Nanobody variants against glutaredoxin

The target is glutaredoxin: MAVMQQIQAEVDRYPLVLFMKGTPQYPMCGFSSRAVQALMAAGAVTLRTVNVLEEPEIRANLPRFSNLPTFPQLFINGELIGGCDIVMELFESGELKRIVEEATQG

The starting nanobody, numbered sequentially rather than by an antibody scheme, is: DVQLVESGGGLVQPGGSLRLSCAASGFTSSLYIMGWFRQAPGKEREFIGAIMWLSGSTFYAVSVKGRFTISRDNSKNTLYLQMNSLRPEDTAVYYCAALSPRADDNVLVVIYWGQGTLVTVSS

Here is the predicted structure of the unmutated complex.
Amino acid sequence: MAVMQQIQAEVDRYPLVLFMKGTPQYPMCGFSSRAVQALMAAGAVTLRTVNVLEEPEIRANLPRFSNLPTFPQLFINGELIGGCDIVMELFESGELKRIVEEATQG
Amino acid sequence: DVQLVESGGGLVQPGGSLRLSCAASGFTSSLYIMGWFRQAPGKEREFIGAIMWLSGSTFYAVSVKGRFTISRDNSKNTLYLQMNSLRPEDTAVYYCAALSPRADDNVLVVIYWGQGTLVTVSS
Repeated sequence: MAVMQQIQAEVDRYPLVLFMKGTPQYPMCGFSSRAVQALMAAGAVTLRTVNVLEEPEIRANLPRFSNLPTFPQLFINGELIGGCDIVMELFESGELKRIVEEATQG
Repeated sequence: DVQLVESGGGLVQPGGSLRLSCAASGFTSSLYIMGWFRQAPGKEREFIGAIMWLSGSTFYAVSVKGRFTISRDNSKNTLYLQMNSLRPEDTAVYYCAALSPRADDNVLVVIYWGQGTLVTVSS
């Protein structure tokens, strides 16, 4: 109960939230690494990241919150966009840049 | 005081090359992520690429991939941008940036900007 409220608060508070294994400087899996790099390359110069390896209750419960069982998970304006494969598809099509710009321009 | 000072800008012909430097001083802790941005006249600032300072891993915007290379000299706290096969659309003010997590909410942000160095690609 409390952790679900914590997750909701994270995704509502920041326009871009990436739940990942590790940090942007030290990603702990290749999927998390590719997702954060694509976001930064798409212009996400302000990015909330949550290192789920340091947040075991979030790691255990985010899959129930989002109905996505894997990491990373990208939320934009409170809505799940997807995991690494969706982020990379959006990046390669140029759509991620447009979405990020719209979400961070206010 | 923290300073980022870019140098190496100038006038270059299309197809040419230029190397930019960014000297970082005044930091009390290790650099985290260092990046290059540019702003062409009348346009918004555009991300070019970045380097994860400790690992040395780099990544680039699609528009410059294969033509630009980022490197660093950790002993001098200096970031470099090697620009090859320059085109007129690469004309911009180029900025160095330091990115780090904010202390209170750990959000990755640009914490310092350099003053910029002008690159003009023209015949």

All structures and binding outcomes here are computed predictions, not measurements.

L108Y, in CDR3, ranks worse than the starting design, which remains the baseline. Binder Leu108 rests against target Pro24 and Met40, and its backbone hydrogen-bonds to that of target Leu47. With tyrosine there is no reliable bound arrangement to inspect. The longer, more polar side chain may fit this nonpolar spot poorly.

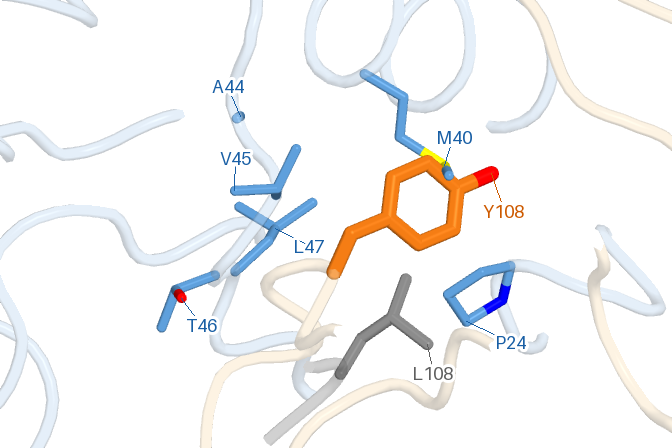
L108Y is laid onto the earlier pose near target Pro24, Met40 and Leu47, with the old side chain gray, the new one orange and target residues blue. Here and below, any dashes link polar atoms that lie close in one sampled model; the text goes by what most predictions agree on, which may be fewer bonds.

A103P, also in CDR3, is predicted to improve binding and enters the baseline. Neither alanine nor proline keeps a contact with the target. Elsewhere, binder Val107 gains contact with target Thr46, while binder Met52 leaves target Gln37. Proline restricts the backbone and might favor a useful loop shape, but the contacts alone do not explain the gain.

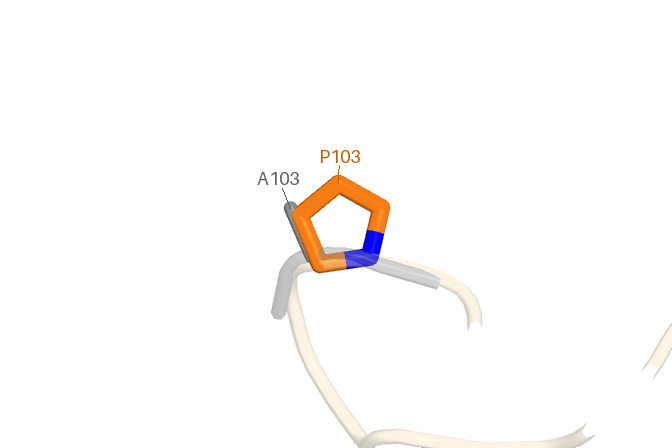
A103P is shown with no target residue close enough to draw.

L31N, in CDR1, outperforms the baseline in silico and is kept. The leucine only grazes target Gln25, and the asparagine has no consistent partner. Binder Met52 trades target Pro24 for Pro27 and Gln37, and binder Asp105 loses its hydrogen bond and packing with target Tyr14. A polar amide may suit this peripheral position better than a hydrocarbon, though any effect on the interface appears indirect.

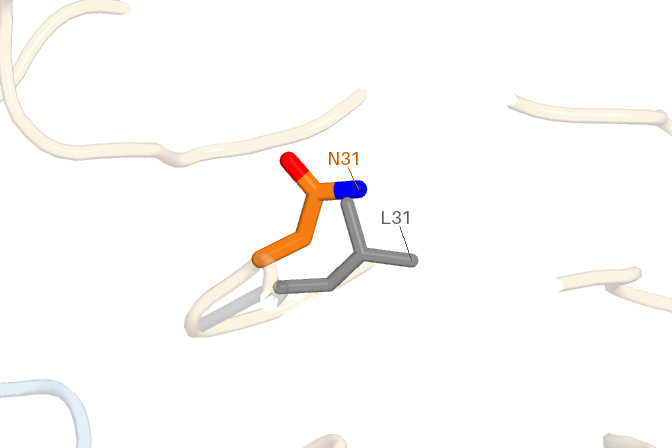
L31N is shown with the old binder laid onto the new pose and no target residue within drawing range.

A50L, in CDR2, ranks far worse and is dropped. Binder Ala50 just brushes target Met40, and the leucine variant yields no dependable pose. A light contact need not mean there is space to fill: the larger side chain probably crowds the target or neighboring binder residues.

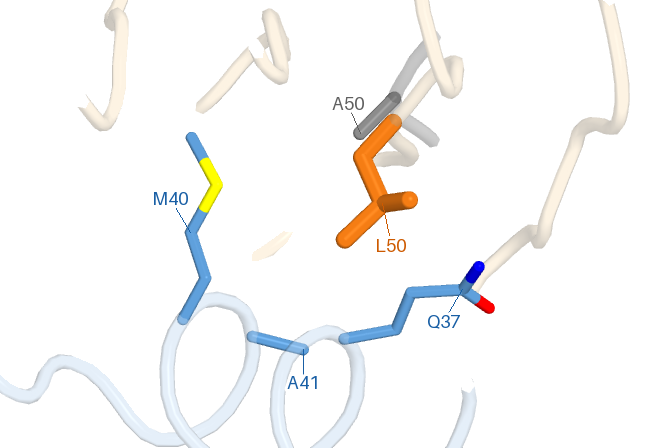
A50L is shown with target Gln37, Met40 and Ala41.

L99Y/V107T, a pair of CDR3 replacements, is predicted to bind more tightly, and both join the baseline. Binder Leu99 touches target Met40, whereas the larger Tyr99 also reaches Val36 and Leu47 on the same nonpolar surface. Binder Val107 simply leans on target Arg48. Threonine, similar in shape but carrying a hydroxyl, keeps that contact, hydrogen-bonds to the arginine and pairs its backbone with target Thr49. Either wider hydrophobic coverage or better attachment to the target strand could help, and this variant does not separate them.

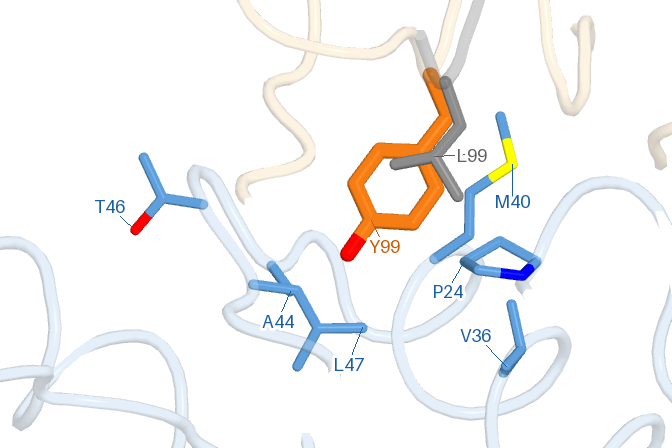
L99Y is shown among target residues including Val36, Met40, Ala44 and Leu47.

G35Q, at the end of CDR1, is predicted to impair binding severely, so glycine stays. Binder Gly35 lies at the edge of contact with target Met40, and with glutamine the nanobody cannot be placed reliably. The absence of a side chain here may be what lets the target helix approach.

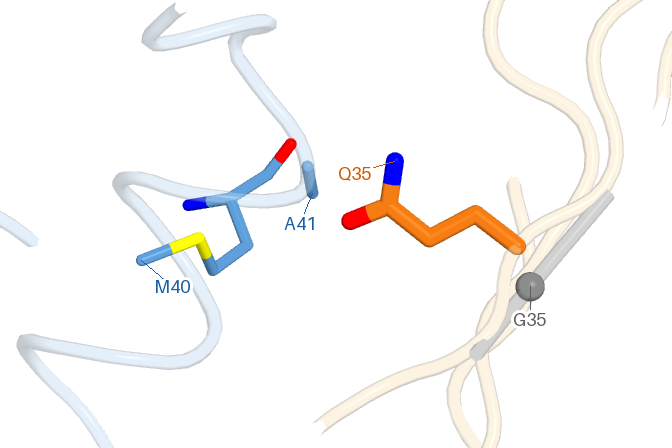
G35Q is shown beside target Met40 and Ala41.

A97R, at the base of CDR3, underperforms by a wide margin in silico and is discarded. Binder Ala97 also skims target Met40, and the variant again has no well-defined bound position. A long, charged side chain is probably hard to accommodate beside the methionine. Together with binder positions 35 and 50, this suggests that small residues leave the clearance that target Met40 needs.

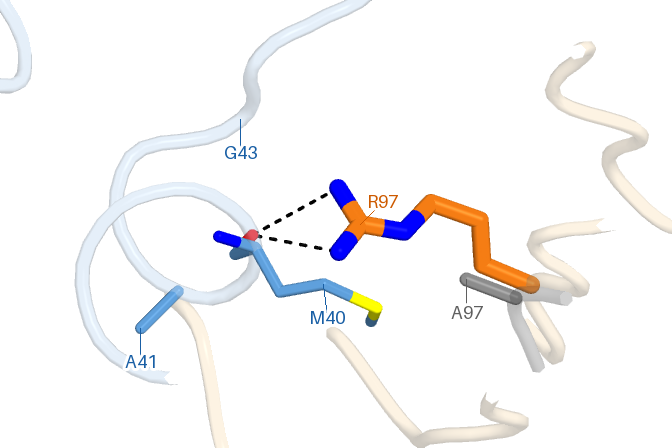
A97R is shown with target Met40, Ala41 and Gly43.

I111L, late in CDR3, ranks worse, and isoleucine is retained. Binder Ile111 lies against target Val45 and shares a backbone hydrogen bond with it, while leucine holds no lasting contact. The pose shifts: binder Ile33, Phe37 and Phe47 gain target Gln25, Val45 and Met40, respectively, but binder Tyr32 leaves target Pro24 and Gln25, and the salt bridge from binder Glu44 to target Lys97 breaks. Isoleucine branches close to the backbone and favors extended conformations, which may support the pairing better than its isomer does.

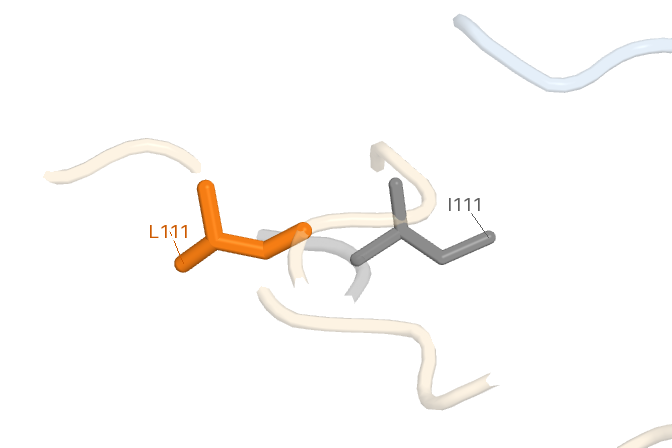
I111L is shown with the old binder laid onto the new pose and no target residue near enough to appear.

T107Y, in CDR3, is predicted to bind much more weakly and is not kept. The tyrosine lies against target Tyr14 and Arg48, but threonine's hydrogen bond to Arg48 and its backbone pairing with target Thr49 both disappear. Added aromatic surface seems a poor exchange for polar bonds along this strand.

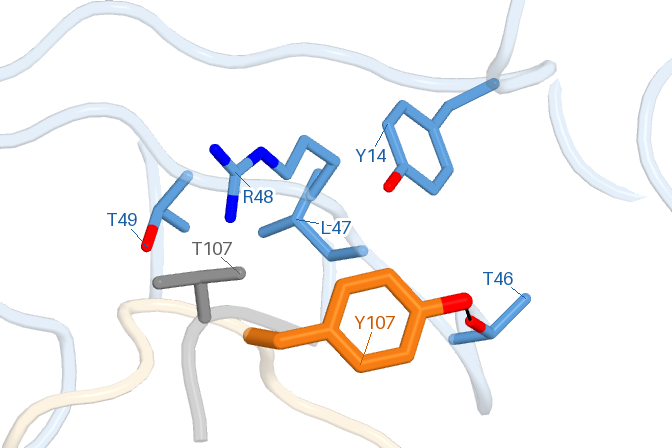
T107Y is shown with target Tyr14 and the stretch from Thr46 to Thr49.

T107D underperforms in silico, leaving threonine in the baseline. Aspartate forms a salt bridge with target Arg48, preserves the backbone pairing with target Thr49 and adds further hydrogen bonding there. Binder Asn31 and Pro101 gain target Gln25 and binder Phe59 gains target Phe91, while binder Tyr32 loses target Pro24 and Gln25. These contacts do not clearly explain the decline. The cost of stripping water from a carboxylate may outweigh the charge pairing.

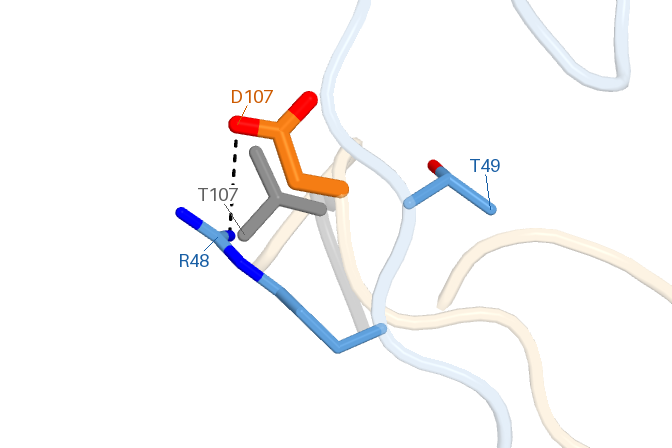
T107D is shown next to target Arg48 and Thr49.

F59T, in CDR2, ranks far below the baseline and is set aside. The ring of binder Phe59 rests on Gln37 in the target helix, and threonine replaces that packing with a hydrogen bond. Binder Asn31 and Pro101 pick up target Gln25, while binder Tyr32 loses it along with target Pro24. Although glutamine is polar, covering it with a broad ring appears more useful than offering a hydrogen bond that water could also supply.

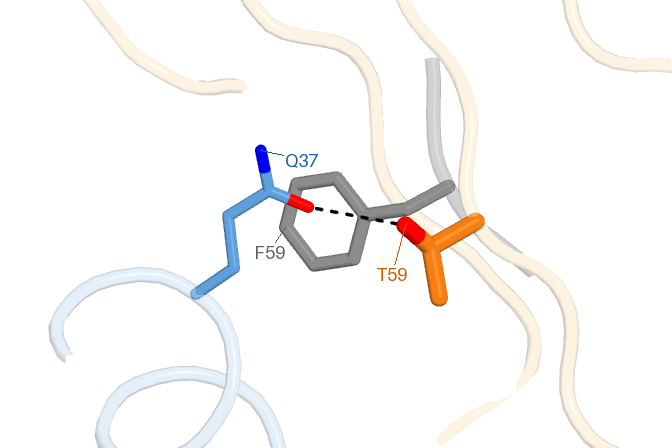
F59T is shown with target Gln37.

V109N, in CDR3, is predicted to impair binding greatly, and the baseline stands. Binder Val109 by now holds the backbone pairing with target Leu47 that belongs to binder Leu108 in the starting design, suggesting that the loop has slid along the strand. Asparagine loses this pairing and instead touches and hydrogen-bonds to target Thr46. Binder Tyr32 again loses target Pro24 and Gln25 as binder Pro101 reaches the latter. The new hydrogen bond apparently cannot substitute for the link between backbones.

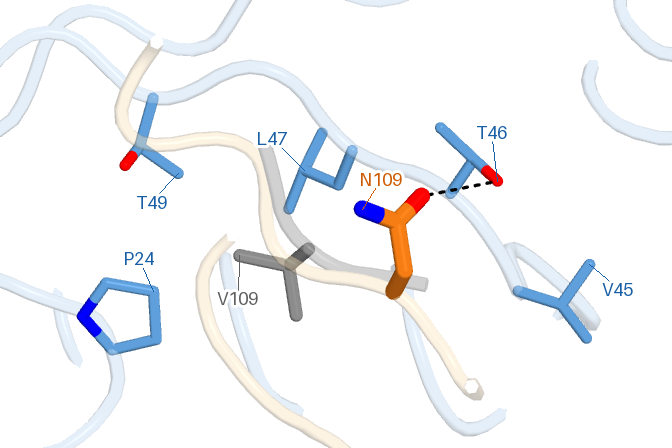
V109N is shown with target residues including Pro24, Thr46 and Leu47.

I33M, in CDR1, is predicted to bind more weakly and is not carried forward. Binder Ile33 contacts target Met40, and methionine extends this to Val36 and Gln37 on the same helix. Binder Thr107 and Val109 add contacts with target Thr49 and Pro24, respectively, but binder Met52 loses target Pro27 and binder Tyr99 loses target Leu47. The longer, flexible side chain may gain its reach at the expense of its neighbors' fit.

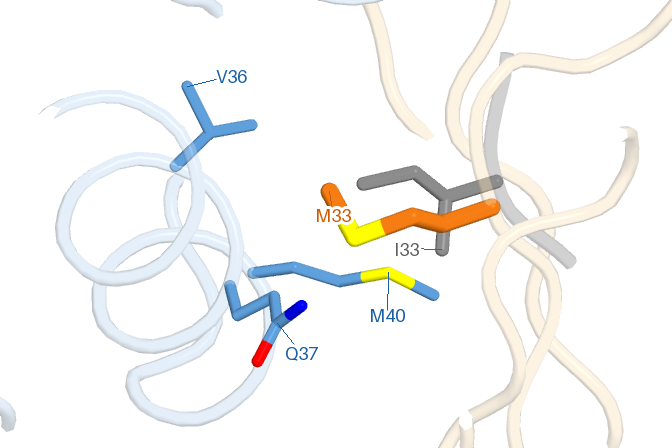
I33M is shown against target Val36, Gln37 and Met40.

Y99F/I111L, with both replacements in CDR3, ranks worse, and neither is kept. Lacking the hydroxyl, binder Phe99 retains target Met40 but not Val36 or Leu47, and binder Leu111 gives up the packing and backbone bond with target Val45. The pose shifts, again breaking the contacts of binder Tyr32 and the salt bridge from binder Glu44 to target Lys97. Because I111L alone produces a similar pattern, the decline cannot be assigned to the missing hydroxyl.

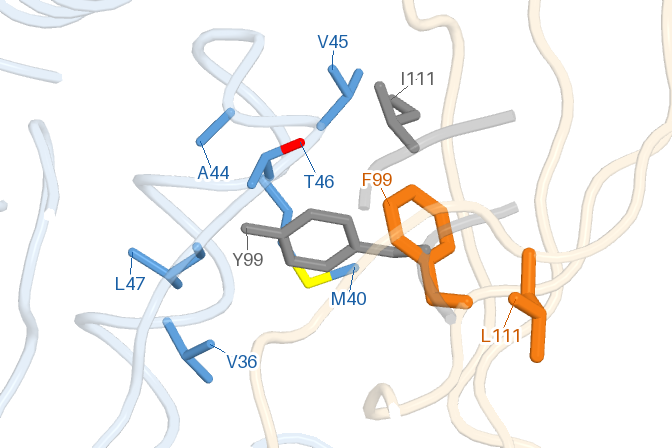
Y99F/I111L is shown with target residues including Val36, Met40, Val45 and Leu47.

F59N/V110I, spanning CDR2 and CDR3, underperforms in silico, so the baseline is unchanged. Like threonine before it, binder Asn59 exchanges ring packing on target Gln37 for a hydrogen bond. Binder Val110 sits against target Thr46, whereas the larger isoleucine makes only glancing contact with target Val45 and Thr46. The result fits a preference for a ring at position 59, but either replacement could be responsible.

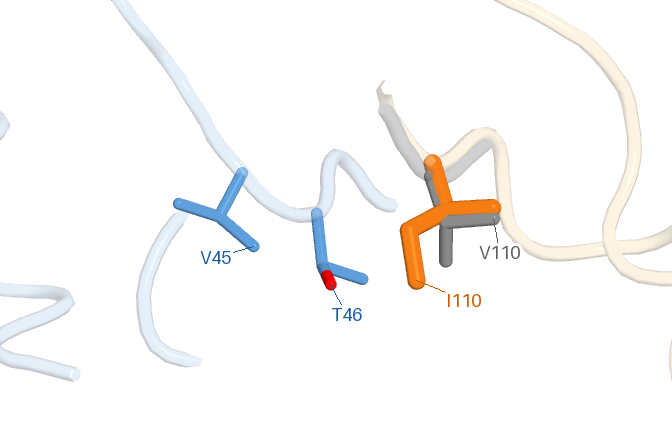
V110I is shown beside target Val45 and Thr46.

V109W, in CDR3, is predicted to bind far more tightly and becomes the baseline. Tryptophan keeps valine's backbone bond with target Leu47 and lays its indole against target Pro24 and Met40. Binder Asn31 and Tyr32 gain hydrogen bonds with target Gln25, and binder Ile33 reaches target Pro24, although Tyr32 loses its earlier packing and binder Met52 leaves target Pro27. The contrast with asparagine suggests that this position rewards covering the nonpolar patch while keeping the strand paired.

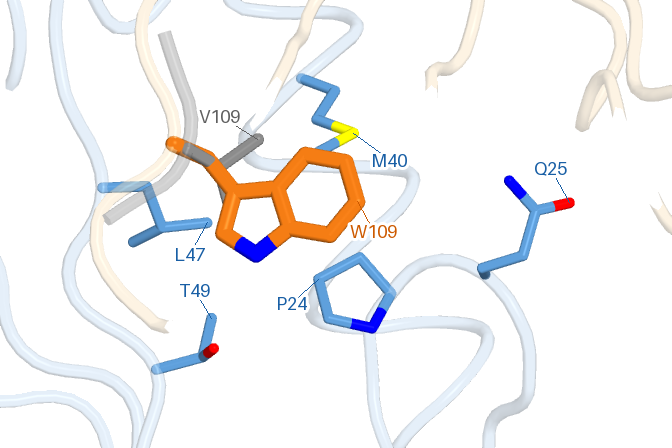
V109W is shown with target residues including Pro24, Gln25, Met40 and Leu47.

S55R, in CDR2, ranks about level with the baseline, and serine stays. Both residues make a backbone hydrogen bond to target Gln25 and lie against target Tyr26. The arginine finds no new partner for its charge, which probably explains why so different a side chain matters so little.

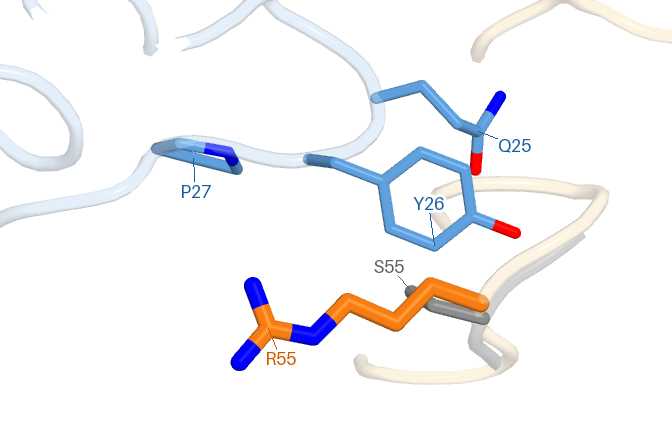
S55R is shown with target Gln25, Tyr26 and Pro27.

The best design overall carries L31N/L99Y/A103P/V107T/V109W, ranks far better than the start and has a well-defined predicted interface: DVQLVESGGGLVQPGGSLRLSCAASGFTSSNYIMGWFRQAPGKEREFIGAIMWLSGSTFYAVSVKGRFTISRDNSKNTLYLQMNSLRPEDTAVYYCAAYSPRPDDNTLWVIYWGQGTLVTVSS

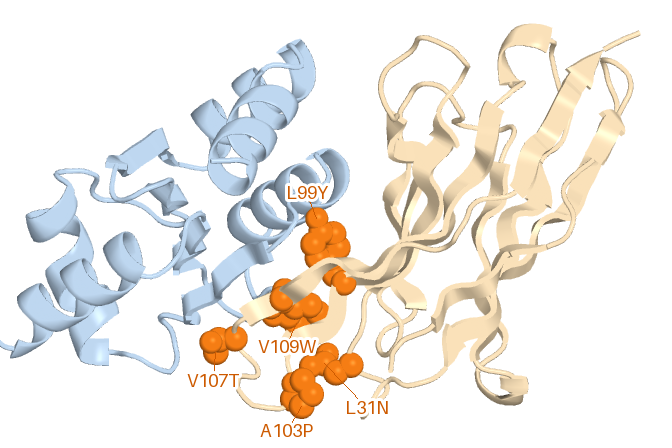
The final complex is shown with the target pale blue, the binder pale orange and the side chains that differ from the start as orange spheres.

The predictions favor a binder whose CDR3 runs alongside the target segment from Val45 to Thr49. Binder Thr107, Trp109 and Ile111 pair their backbones with target Thr49, Leu47 and Val45, respectively. At position 107, small, neutral threonine hydrogen-bonds to target Arg48 and fares better than tyrosine or aspartate. Position 109 favors a large aromatic side chain that reaches target Pro24 and Met40, and position 111 favors isoleucine over leucine. Nearby, binder Asp105 forms a salt bridge with target Arg48, and binder Leu108 now lies against target Tyr14 and Arg48.

Around the target helix, the predictions favor hydrophobic cover with room left for Met40. Binder Ile33, Tyr99 and Trp109 surround that methionine, with Tyr99 also hydrogen-bonding to the backbone of target Ala44, while binder Gly35, Ala50 and Ala97 stay small. Binder Phe59 supplies a ring against target Gln37, and the binder's framework residues Phe37 and Phe47 meet target Ala41. At the neighboring target loop, Gln25 is held by hydrogen bonds from binder Asn31, Tyr32 and Trp53 through Ser55, mostly involving backbone atoms, and position 55 tolerates either serine or arginine.

The changes to avoid, according to these predictions, are adding bulk at the small positions facing target Met40, trading the ring at binder position 59 for a small polar group, and breaking the backbone pairing of CDR3. Wider contact or a new salt bridge at a single position does not by itself mean tighter predicted binding.